# Substitutions in a nanobody against a bacterial aldolase

The target is bacterial bifunctional 4-hydroxy-2-oxoglutarate aldolase/2-dehydro-3-deoxy-phosphogluconate aldolase.

Target sequence: MSKADILHRLRAQKVIALIRADNADNLVGCARALQAGGLGAIELTMTTPGAIEMCAKVSKELPDVLLGLGTVLDAETCKRGLAAGAKFIVTPAVRPEVIKVCNEAGVPILSGALTPTEAWTAHECGADVIKIFPAEFFGPAYIKSLKAPFPKLEFLPTGGVTPETVGDFLKAGAFATAAGSALVAPAALKSGDWAAITARAKQFVEAAAKV

Starting nanobody, numbered sequentially: QVQLQESGGGLVMTGGSLRLSCAVSGRTLSTFDMAWFRQAPGKEREFVSGMLASDGWTYSADSVKDRFTISRDKTKNTVYLQMNSLKPEDTAVYYCAAGLSGPDTDLSDPDKADYWGQGTQVTVSS

In silico complex, binder last:
């Protein structure tokens, strides 16, 4: 799957699920529940215990899920994640060494930033999408404001994304959005309440479609 | 200064109902993810039910999700736990907890709570 194909699918998903999982079985169950609700893109955080091993297992077991790794801070971790089958990489800040690894591998890199200077720096380093984090303090208007001087940059707001806000972020010109506990409740993930996860995913898909 | 104060505990018969209240002072309720925990004698504190600050989405432990409902009243700055079909195994001290909301907040983990109430005893007699 080409880098362009992955980016196209991420944009079409409109919502990327941000997940910290306890184990691989829970991540597989969660991924299937999200797919049943219409969401097939997952960012697995490196704060997840055994995240690299989990990424390898889930990528093999669910090849149709766009599984990426988030909270990637250095080139070595990035290389391990790519070797484990990660389809995209996310950083919480501008990490030029990580962007370079992704660019050389032909894999999408969604670089964290907040300010115009950081967003532009990430762009100059070769980032494909600029993850705006934390987005909840500024809202959709901030995305619209960033798009004015940077109409060709693609933004991924993260933080504060719910069924009530996802449409506004997309209308403001976001590439897609990322949602964490508002999409996948930690208690539901831990208990394996897949029906609850599927129902919440449908709420997000329905809200995002009204754009 | 943020403070949480639980009330509404007491003795109730099996099959009965009880509503717990958690009054929040010092800050607007909507800035917090809110949760209820409970601790039975000799047991670890366990998650009961939670509510996100962002849109009021609720989630509950499997053992209670058909019987207990978390809710809030923003005008009273108060969170509630409606407890129905009570069983003797629901006997515990119930705690209200609050966490400043953020993208990684997980109030099902008690170590992520920023504020705790003093607890209120619920006893379910057979």
């Amino acid at each position: 799957m080409s880098k362009a194909d992955i980016l196209h699918r991420l944009r079409a998903q409109k919502v990327i699920a941000l997940i910290r999982a306890d184990n691989a079985d829970n991540l597989v169950g969660c991924a299937r529940a999200l797919q049943a609700g219409g969401l097939g893109a997952i960012e697995l955080t490196m704060t997840t215990p055994g995240a690299i091993e989990m990424c390898a297992k889930v990528s093999k077991e669910l090849p149709d899920v766009l599984l990426g790794l988030g909270t990637v801070l250095d080139a070595e971790t990035c290389k391990r994640g790519l070797a484990a089958g990660a389809k995209f990489i996310v950083t919480p800040a501008v990490r030029p060494e990580v962007i370079k690894v992704c660019n050389e591998a032909g894999v999408p890199i969604l670089s964290g930033a907040l300010t115009p200077t950081e967003a532009w720096t990430a762009h100059e380093c070769g980032a494909d999408v600029i993850k705006i984090f934390p987005a909840e303090f500024f809202g959709p208007a901030y995305i619209k404001s960033l798009k004015a001087p940077f109409p060709k940059l693609e933004f991924l707001p993260t933080g504060g994304v719910t069924p009530e806000t996802v449409g506004d972020f997309l209308k403001a010109g976001a590439f897609a959005t990322a949602a964490g506990s508002a999409l996948v409740a930690p208690a539901a993930l831990k208990s394996g309440d897949w029906a609850a996860i599927t129902a919440r995913a449908k709420q997000f898909v329905e809200a995002a479609a009204k754009v | 200064q943020v403070q949480l104060q639980e009330s509404g505990g007491g003795l109730v018969m099996t099959g009965g109902s009880l509503r717990l209240s958690c009054a929040v002072s010092g800050r607007t309720l909507s800035t917090f993810d809110m949760a209820w925990f409970r601790q039975a004698p000799g047991k670890e504190r366990e998650f009961v039910s939670g509510m996100l600050a962002s849109d009021g989405w609720t989630y509950s432990a499997d053992s209670v999700k058909d019987r207990f409902t978390i809710s809030r009243d923003k005008t009273k700055n108060t969170v509630y736990l409606q407890m129905n079909s009570l069983k003797p195994e629901d006997t515990a001290v119930y705690y209200c907890a609050a966490g400043l909301s953020g993208p990684d907040t997980d109030l099902s983990d008690p170590d992520k709570a920023d504020y705790w109430g003093q607890g209120t005893q619920v006893t379910v007699s057979s």

Every structure and effect described here comes from computational prediction rather than measurement.

## Design 1

Binder Ser108, in CDR3, rests against target Ala187. Is the p.Ser108Thr variant predicted to be a better binder than the starting design?

Result: No, it is predicted to bind worse. The model cannot place it reliably; the added methyl group may crowd a close fit.

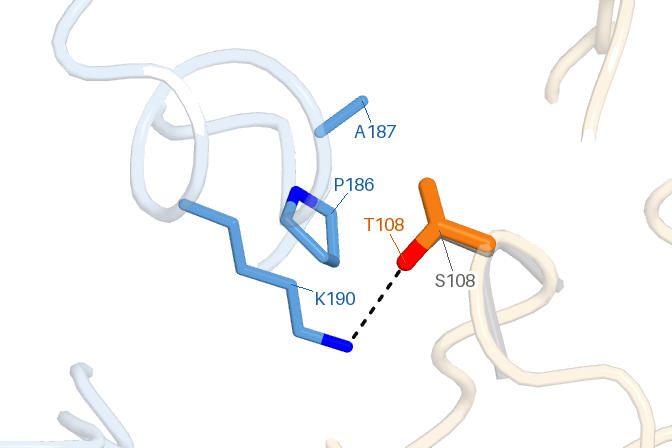
Binder p.Ser108Thr, old side chain gray and new orange, with target Pro186, Ala187 and Lys190 in blue. The close-ups each come from a single predicted structure, whose polar contacts are dashed; the text counts only contacts that most of the models share.

## Design 2

In CDR2, binder Asp55 touches target Thr162 and Glu164 and forms a salt bridge with Arg200. Which way does predicted affinity move with p.Asp55Lys?

Result: Downward. No dependable complex emerges, probably because reversing the charge turns attraction to target Arg200 into repulsion.

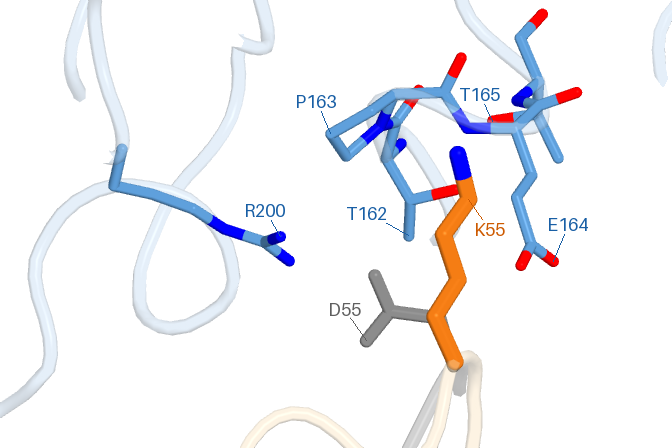
Binder p.Asp55Lys, laid onto the earlier pose, with target Thr162, Glu164 and Arg200.

## Design 3

Binder Asp55 pairs with target Arg200, while its CDR2 neighbour Tyr59 lies against target Ala185 and Ala187. Is p.Asp55Gln/p.Tyr59Glu favourable or unfavourable for predicted binding?

Result: Unfavourable, and the binder's placement becomes uncertain. Losing the salt bridge or putting a charge beside the target's alanines could each be responsible.

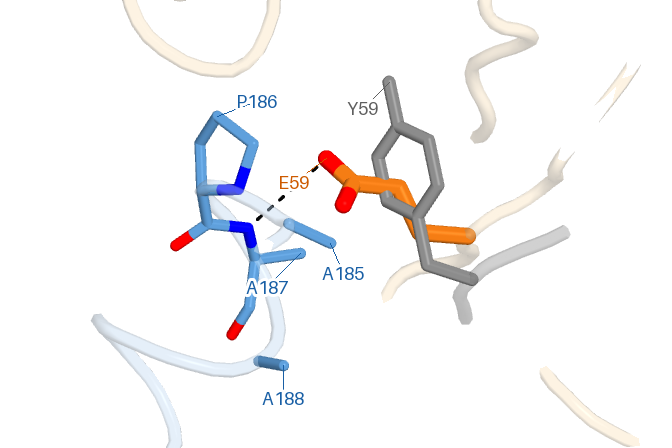
Binder p.Tyr59Glu with target Ala185, Pro186, Ala187 and Ala188.

## Design 4

Binder Asp106, in CDR3, contacts target Pro186 and forms a salt bridge with Lys190. Is p.Asp106Glu tolerated without loss of predicted affinity?

Result: No, predicted affinity falls, and the model settles on no clear arrangement. Glutamate keeps the charge, so its extra length is the likely problem.

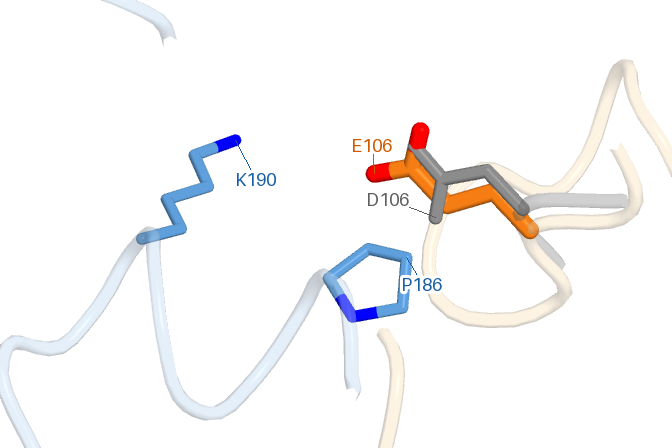
Binder p.Asp106Glu with target Pro186 and Lys190.

## Design 5

Binder Tyr59 meets target Ala185 and Ala187, and Thr105 in CDR3 only grazes target Ser181 and Pro186. What happens to binding with p.Tyr59His/p.Thr105Val?

Result: Predicted binding is roughly unchanged, so the starting design stays. His59 keeps the alanine contacts, adds target Ala188 and Asp193, and hydrogen bonds to the Ala188 backbone. The backbone of binder Val105 hydrogen bonds to target Ser181. Extra contacts need not bring a gain.

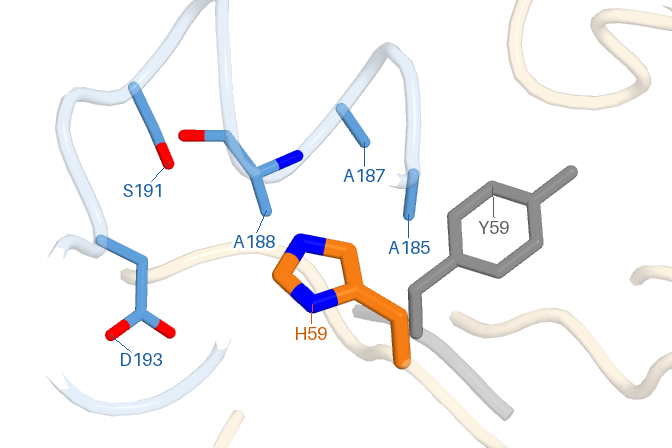
Binder p.Tyr59His with target Ala185, Ala187, Ala188 and Asp193.

## Design 6

Binder Pro103, in CDR3, sits against target Phe133. Does p.Pro103Arg raise predicted binding?

Result: It doesn't; it lowers it, leaving no trustworthy pose. Proline's compact nonpolar ring probably suits this aromatic neighbour better than a long, charged side chain does.

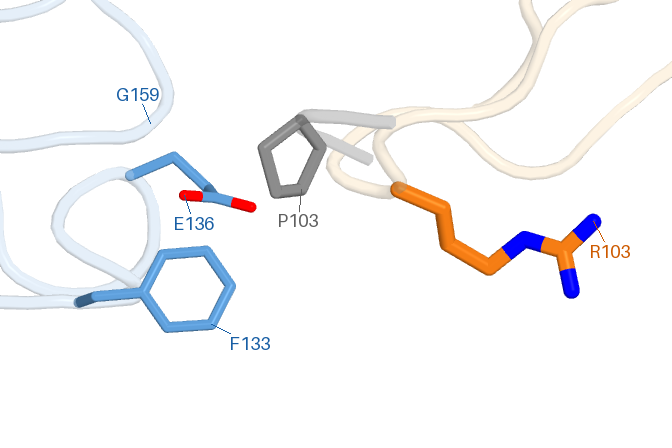
Binder p.Pro103Arg, laid onto the earlier pose, with target Phe133, Glu136 and Gly159.

## Design 7

The substitution p.Ser108Ile puts a larger, hydrophobic residue where the binder's serine meets target Ala187. Does this variant bind better than the best design so far?

Result: No, it is predicted to bind worse, with its position unresolved. Threonine and isoleucine both branch near the backbone, suggesting that room here is limited.

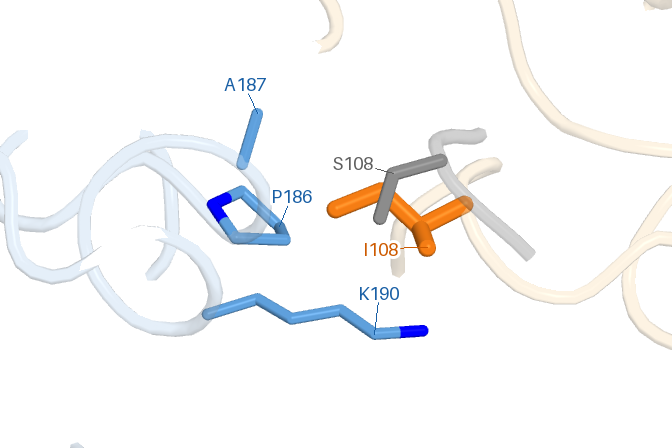
Binder p.Ser108Ile with target Pro186, Ala187 and Lys190.

## Design 8

Binder Leu100, in CDR3, has no consistent contact with the target. In which direction does predicted affinity move with p.Leu100Pro?

Result: Upward, and the substitution is carried forward. Pro100 makes no lasting contact either, but the backbone of binder Gly102 gains a hydrogen bond to target Ser181. Proline restricts backbone rotation and may hold the loop in a useful shape.

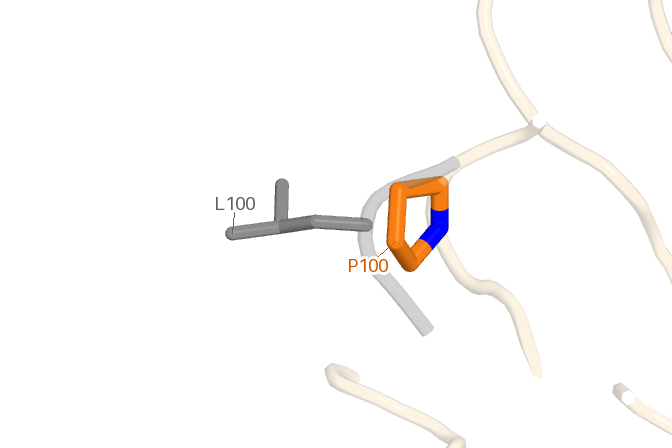
Binder p.Leu100Pro, with no target residue near enough to draw.

## Design 9

Binder Asp55 now touches target Glu164 and still pairs with Arg200. Is p.Asp55Ala favourable or unfavourable for modelled binding?

Result: Strongly unfavourable, and no reliable complex is found. Alanine adds neither bulk nor charge, which points to the missing salt bridge as the cause.

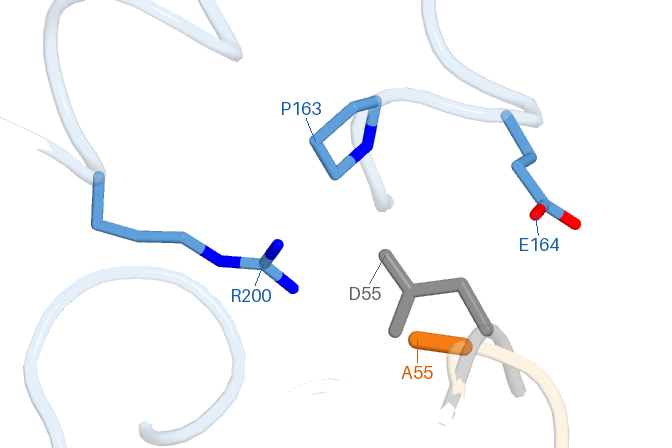
Binder p.Asp55Ala, laid onto the earlier pose, with target Pro163, Glu164 and Arg200.

## Design 10

Binder Pro103 now nestles against target Phe133, Thr158 and Gly159, with a backbone-to-backbone hydrogen bond to Ser181. Is p.Pro103Gly tolerated without loss of affinity?

Result: No, predicted affinity drops and the docking becomes uncertain. Like arginine, glycine gives up the ring, which probably supplies both packing and stiffness.

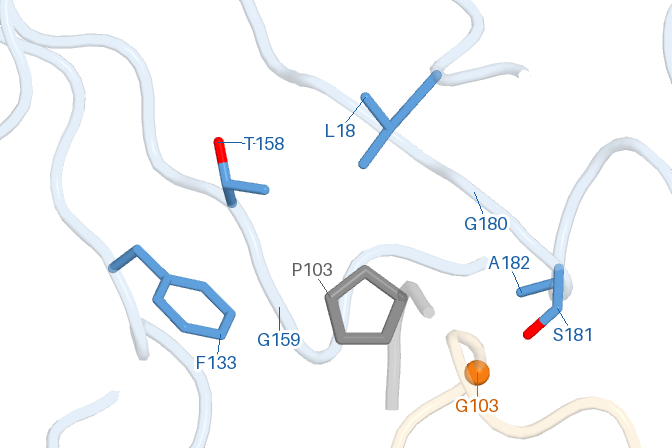
Binder p.Pro103Gly, laid onto the earlier pose, with target Phe133, Thr158, Gly159 and Ser181.

## Design 11

Binder Asp104, in CDR3, has no regular partner on the target. What happens to binding with p.Asp104Leu?

Result: Predicted binding improves greatly, and Leu104 joins Pro100 in the best design so far. The leucine reaches target Leu18 and Ile19, a hydrophobic patch that likely suits it better than a charged aspartate. Elsewhere, binder Trp57 gains contact with target Ala182, and binder Gly102 loses its hydrogen bond to target Ser181.

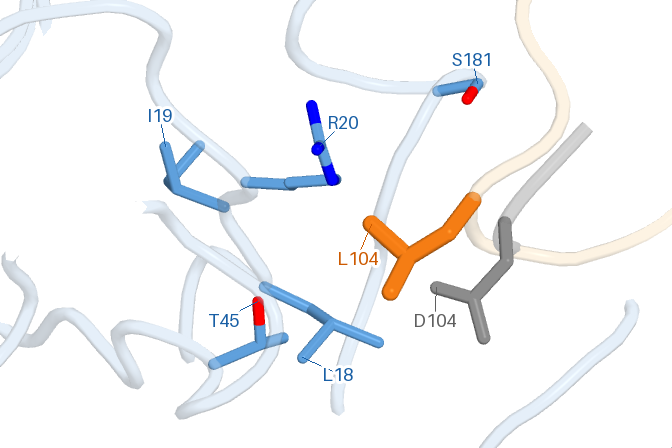
Binder p.Asp104Leu with target Leu18, Ile19, Arg20 and Thr45.

## Design 12

Binder Asp55 touches target Thr162 and pairs with Arg200, close to the like-charged Glu164. Binder Trp57, also in CDR2, covers target Ala182, Ala185 and Arg200. Does p.Asp55His/p.Trp57Phe raise predicted binding?

Result: It doesn't; it lowers it sharply, and no credible pose remains. The lost negative charge and the smaller aromatic ring may both matter, but this design cannot separate them.

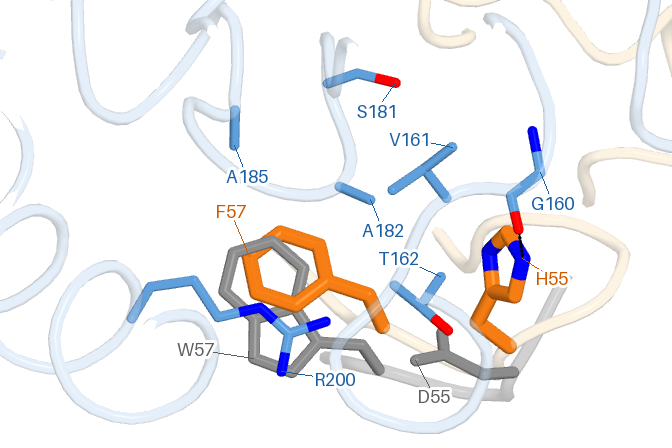
Binder p.Asp55His/p.Trp57Phe with target Thr162, Ala182, Ala185 and Arg200.

## Design 13

On its own, p.Trp57Gln replaces the binder side chain lying against target Ala182, Ala185 and Arg200. Is this variant a better binder than the best design so far?

Result: No, it is predicted to bind far worse and cannot be positioned with confidence. Glutamine probably cannot replace the broad, flat surface that tryptophan offers the alanines and arginine.

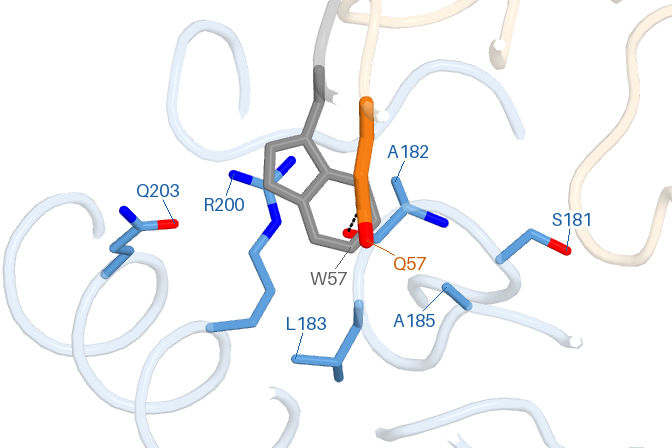
Binder p.Trp57Gln with target Ala182, Ala185, Arg200 and Gln203.

## Design 14

Neither binder Ala53 in CDR2 nor Leu107 in CDR3 consistently touches the target. Which way does predicted affinity move with p.Ala53Gly/p.Leu107Phe?

Result: Steeply upward, and both substitutions are kept. Neither new residue makes steady contact. Binder Tyr59 gains target Ala196 and loses Ala185, binder Leu104 gains target Thr45, and binder Trp57 loses target Ala182. The loops may have resettled, but the contacts do not clearly explain the gain, and neither substitution can be credited alone.

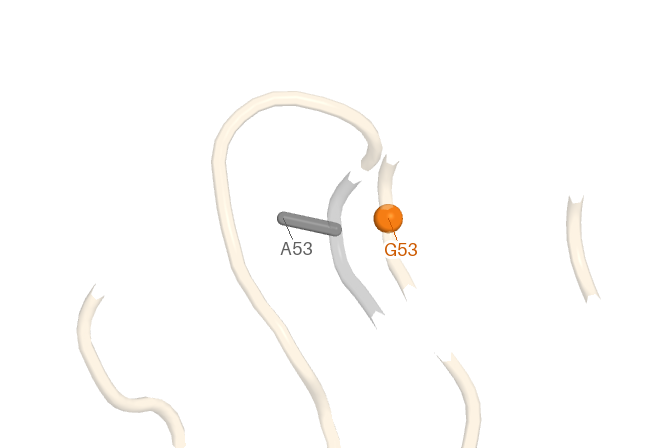
Binder p.Ala53Gly, with no target residue near enough to draw.

## Design 15

Binder Asp55 contacts target Thr162 and Glu164 and bridges to Arg200, while Gly102 in CDR3 just brushes target Glu136 and Ser181. Is p.Asp55Ser/p.Gly102Tyr favourable or unfavourable for computed binding?

Result: Very unfavourable, with no dependable placement. Losing the salt bridge would fit the other substitutions at binder position 55, though a bulky tyrosine may also disturb CDR3.

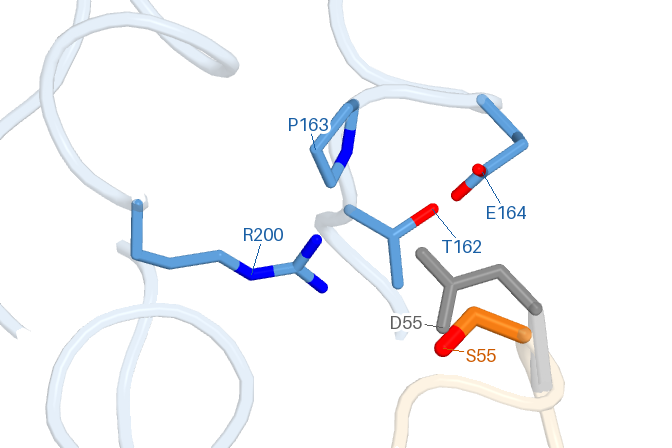
Binder p.Asp55Ser with target Thr162, Pro163, Glu164 and Arg200.

## Design 16

Binder Leu104 presses against the target's strand residues Leu18 and Thr45. Is p.Leu104Val tolerated without loss of affinity?

Result: No, predicted affinity declines. Val104 still touches target Leu18 but no longer Thr45, suggesting that this position needs reach as well as hydrophobicity.

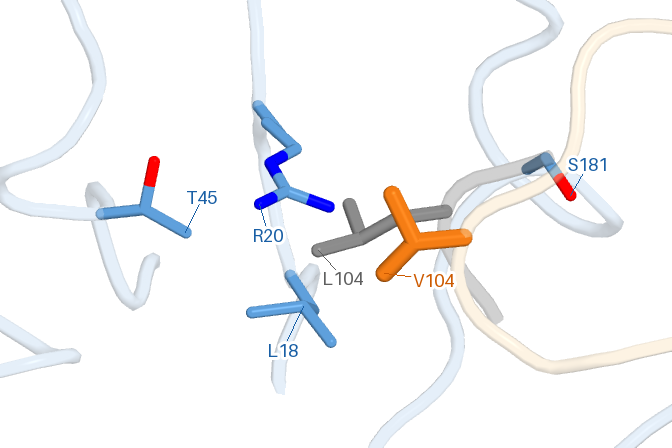
Binder p.Leu104Val with target Leu18, Arg20, Thr45 and Ser181.

## Design 17

Binder Tyr59 lies against target Ala187, Ala188, Asp193 and Ala196, and hydrogen bonds to Asp193. What happens to binding with p.Tyr59Trp?

Result: Predicted binding gets much weaker. Trp59 keeps the hydrogen bond and the contacts with target Ala187 and Ala188, and adds Ser191, but loses the packing against Asp193 and Ala196. Binder Leu104 also loses target Thr45, so the larger ring may shift the whole binder.

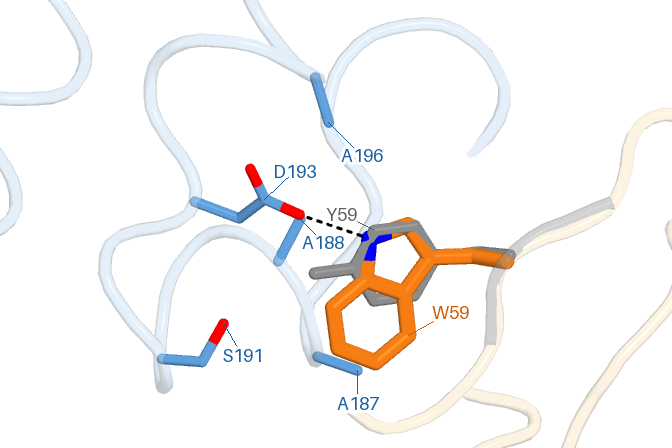
Binder p.Tyr59Trp with target Ala187, Ala188, Ser191, Asp193 and Ala196.

## What does this target want from a binder?

The overall best is design 14, carrying p.Ala53Gly/p.Leu100Pro/p.Asp104Leu/p.Leu107Phe. It is predicted to bind far better than the starting design, through a confidently modelled interface.

Final sequence: QVQLQESGGGLVMTGGSLRLSCAVSGRTLSTFDMAWFRQAPGKEREFVSGMLGSDGWTYSADSVKDRFTISRDKTKNTVYLQMNSLKPEDTAVYYCAAGPSGPLTDFSDPDKADYWGQGTQVTVSS

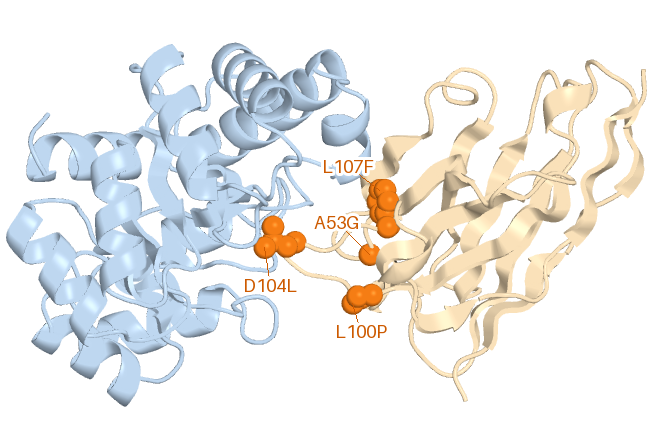
The final complex, target pale blue and binder pale orange, with side chains that differ from the start as orange spheres.

In the binder's CDR2, the predictions favour a negative Asp55 paired with target Arg200, a broad aromatic Trp57 against target Ala185 and Arg200, and Tyr59 fitted among target Ala187, Ala188, Asp193 and Ala196. Binder Leu52 touches target Ala182 but is untested.

In CDR3, they favour a rigid Pro103 against target Phe133, a hydrophobic Leu104 long enough to reach target Leu18 and Thr45, a short acidic Asp106 for target Lys190, and a small Ser108 beside target Ala187. The backbones of binder Pro103 and Thr105 hydrogen bond to target Ser181. Binder Pro100 and the Gly53/Phe107 pair appear to help indirectly.

The predictions argue against removing the charge at binder position 55, replacing the ring at 57 or 103 with a flexible residue, enlarging 59 or 108, shortening 104, or lengthening 106.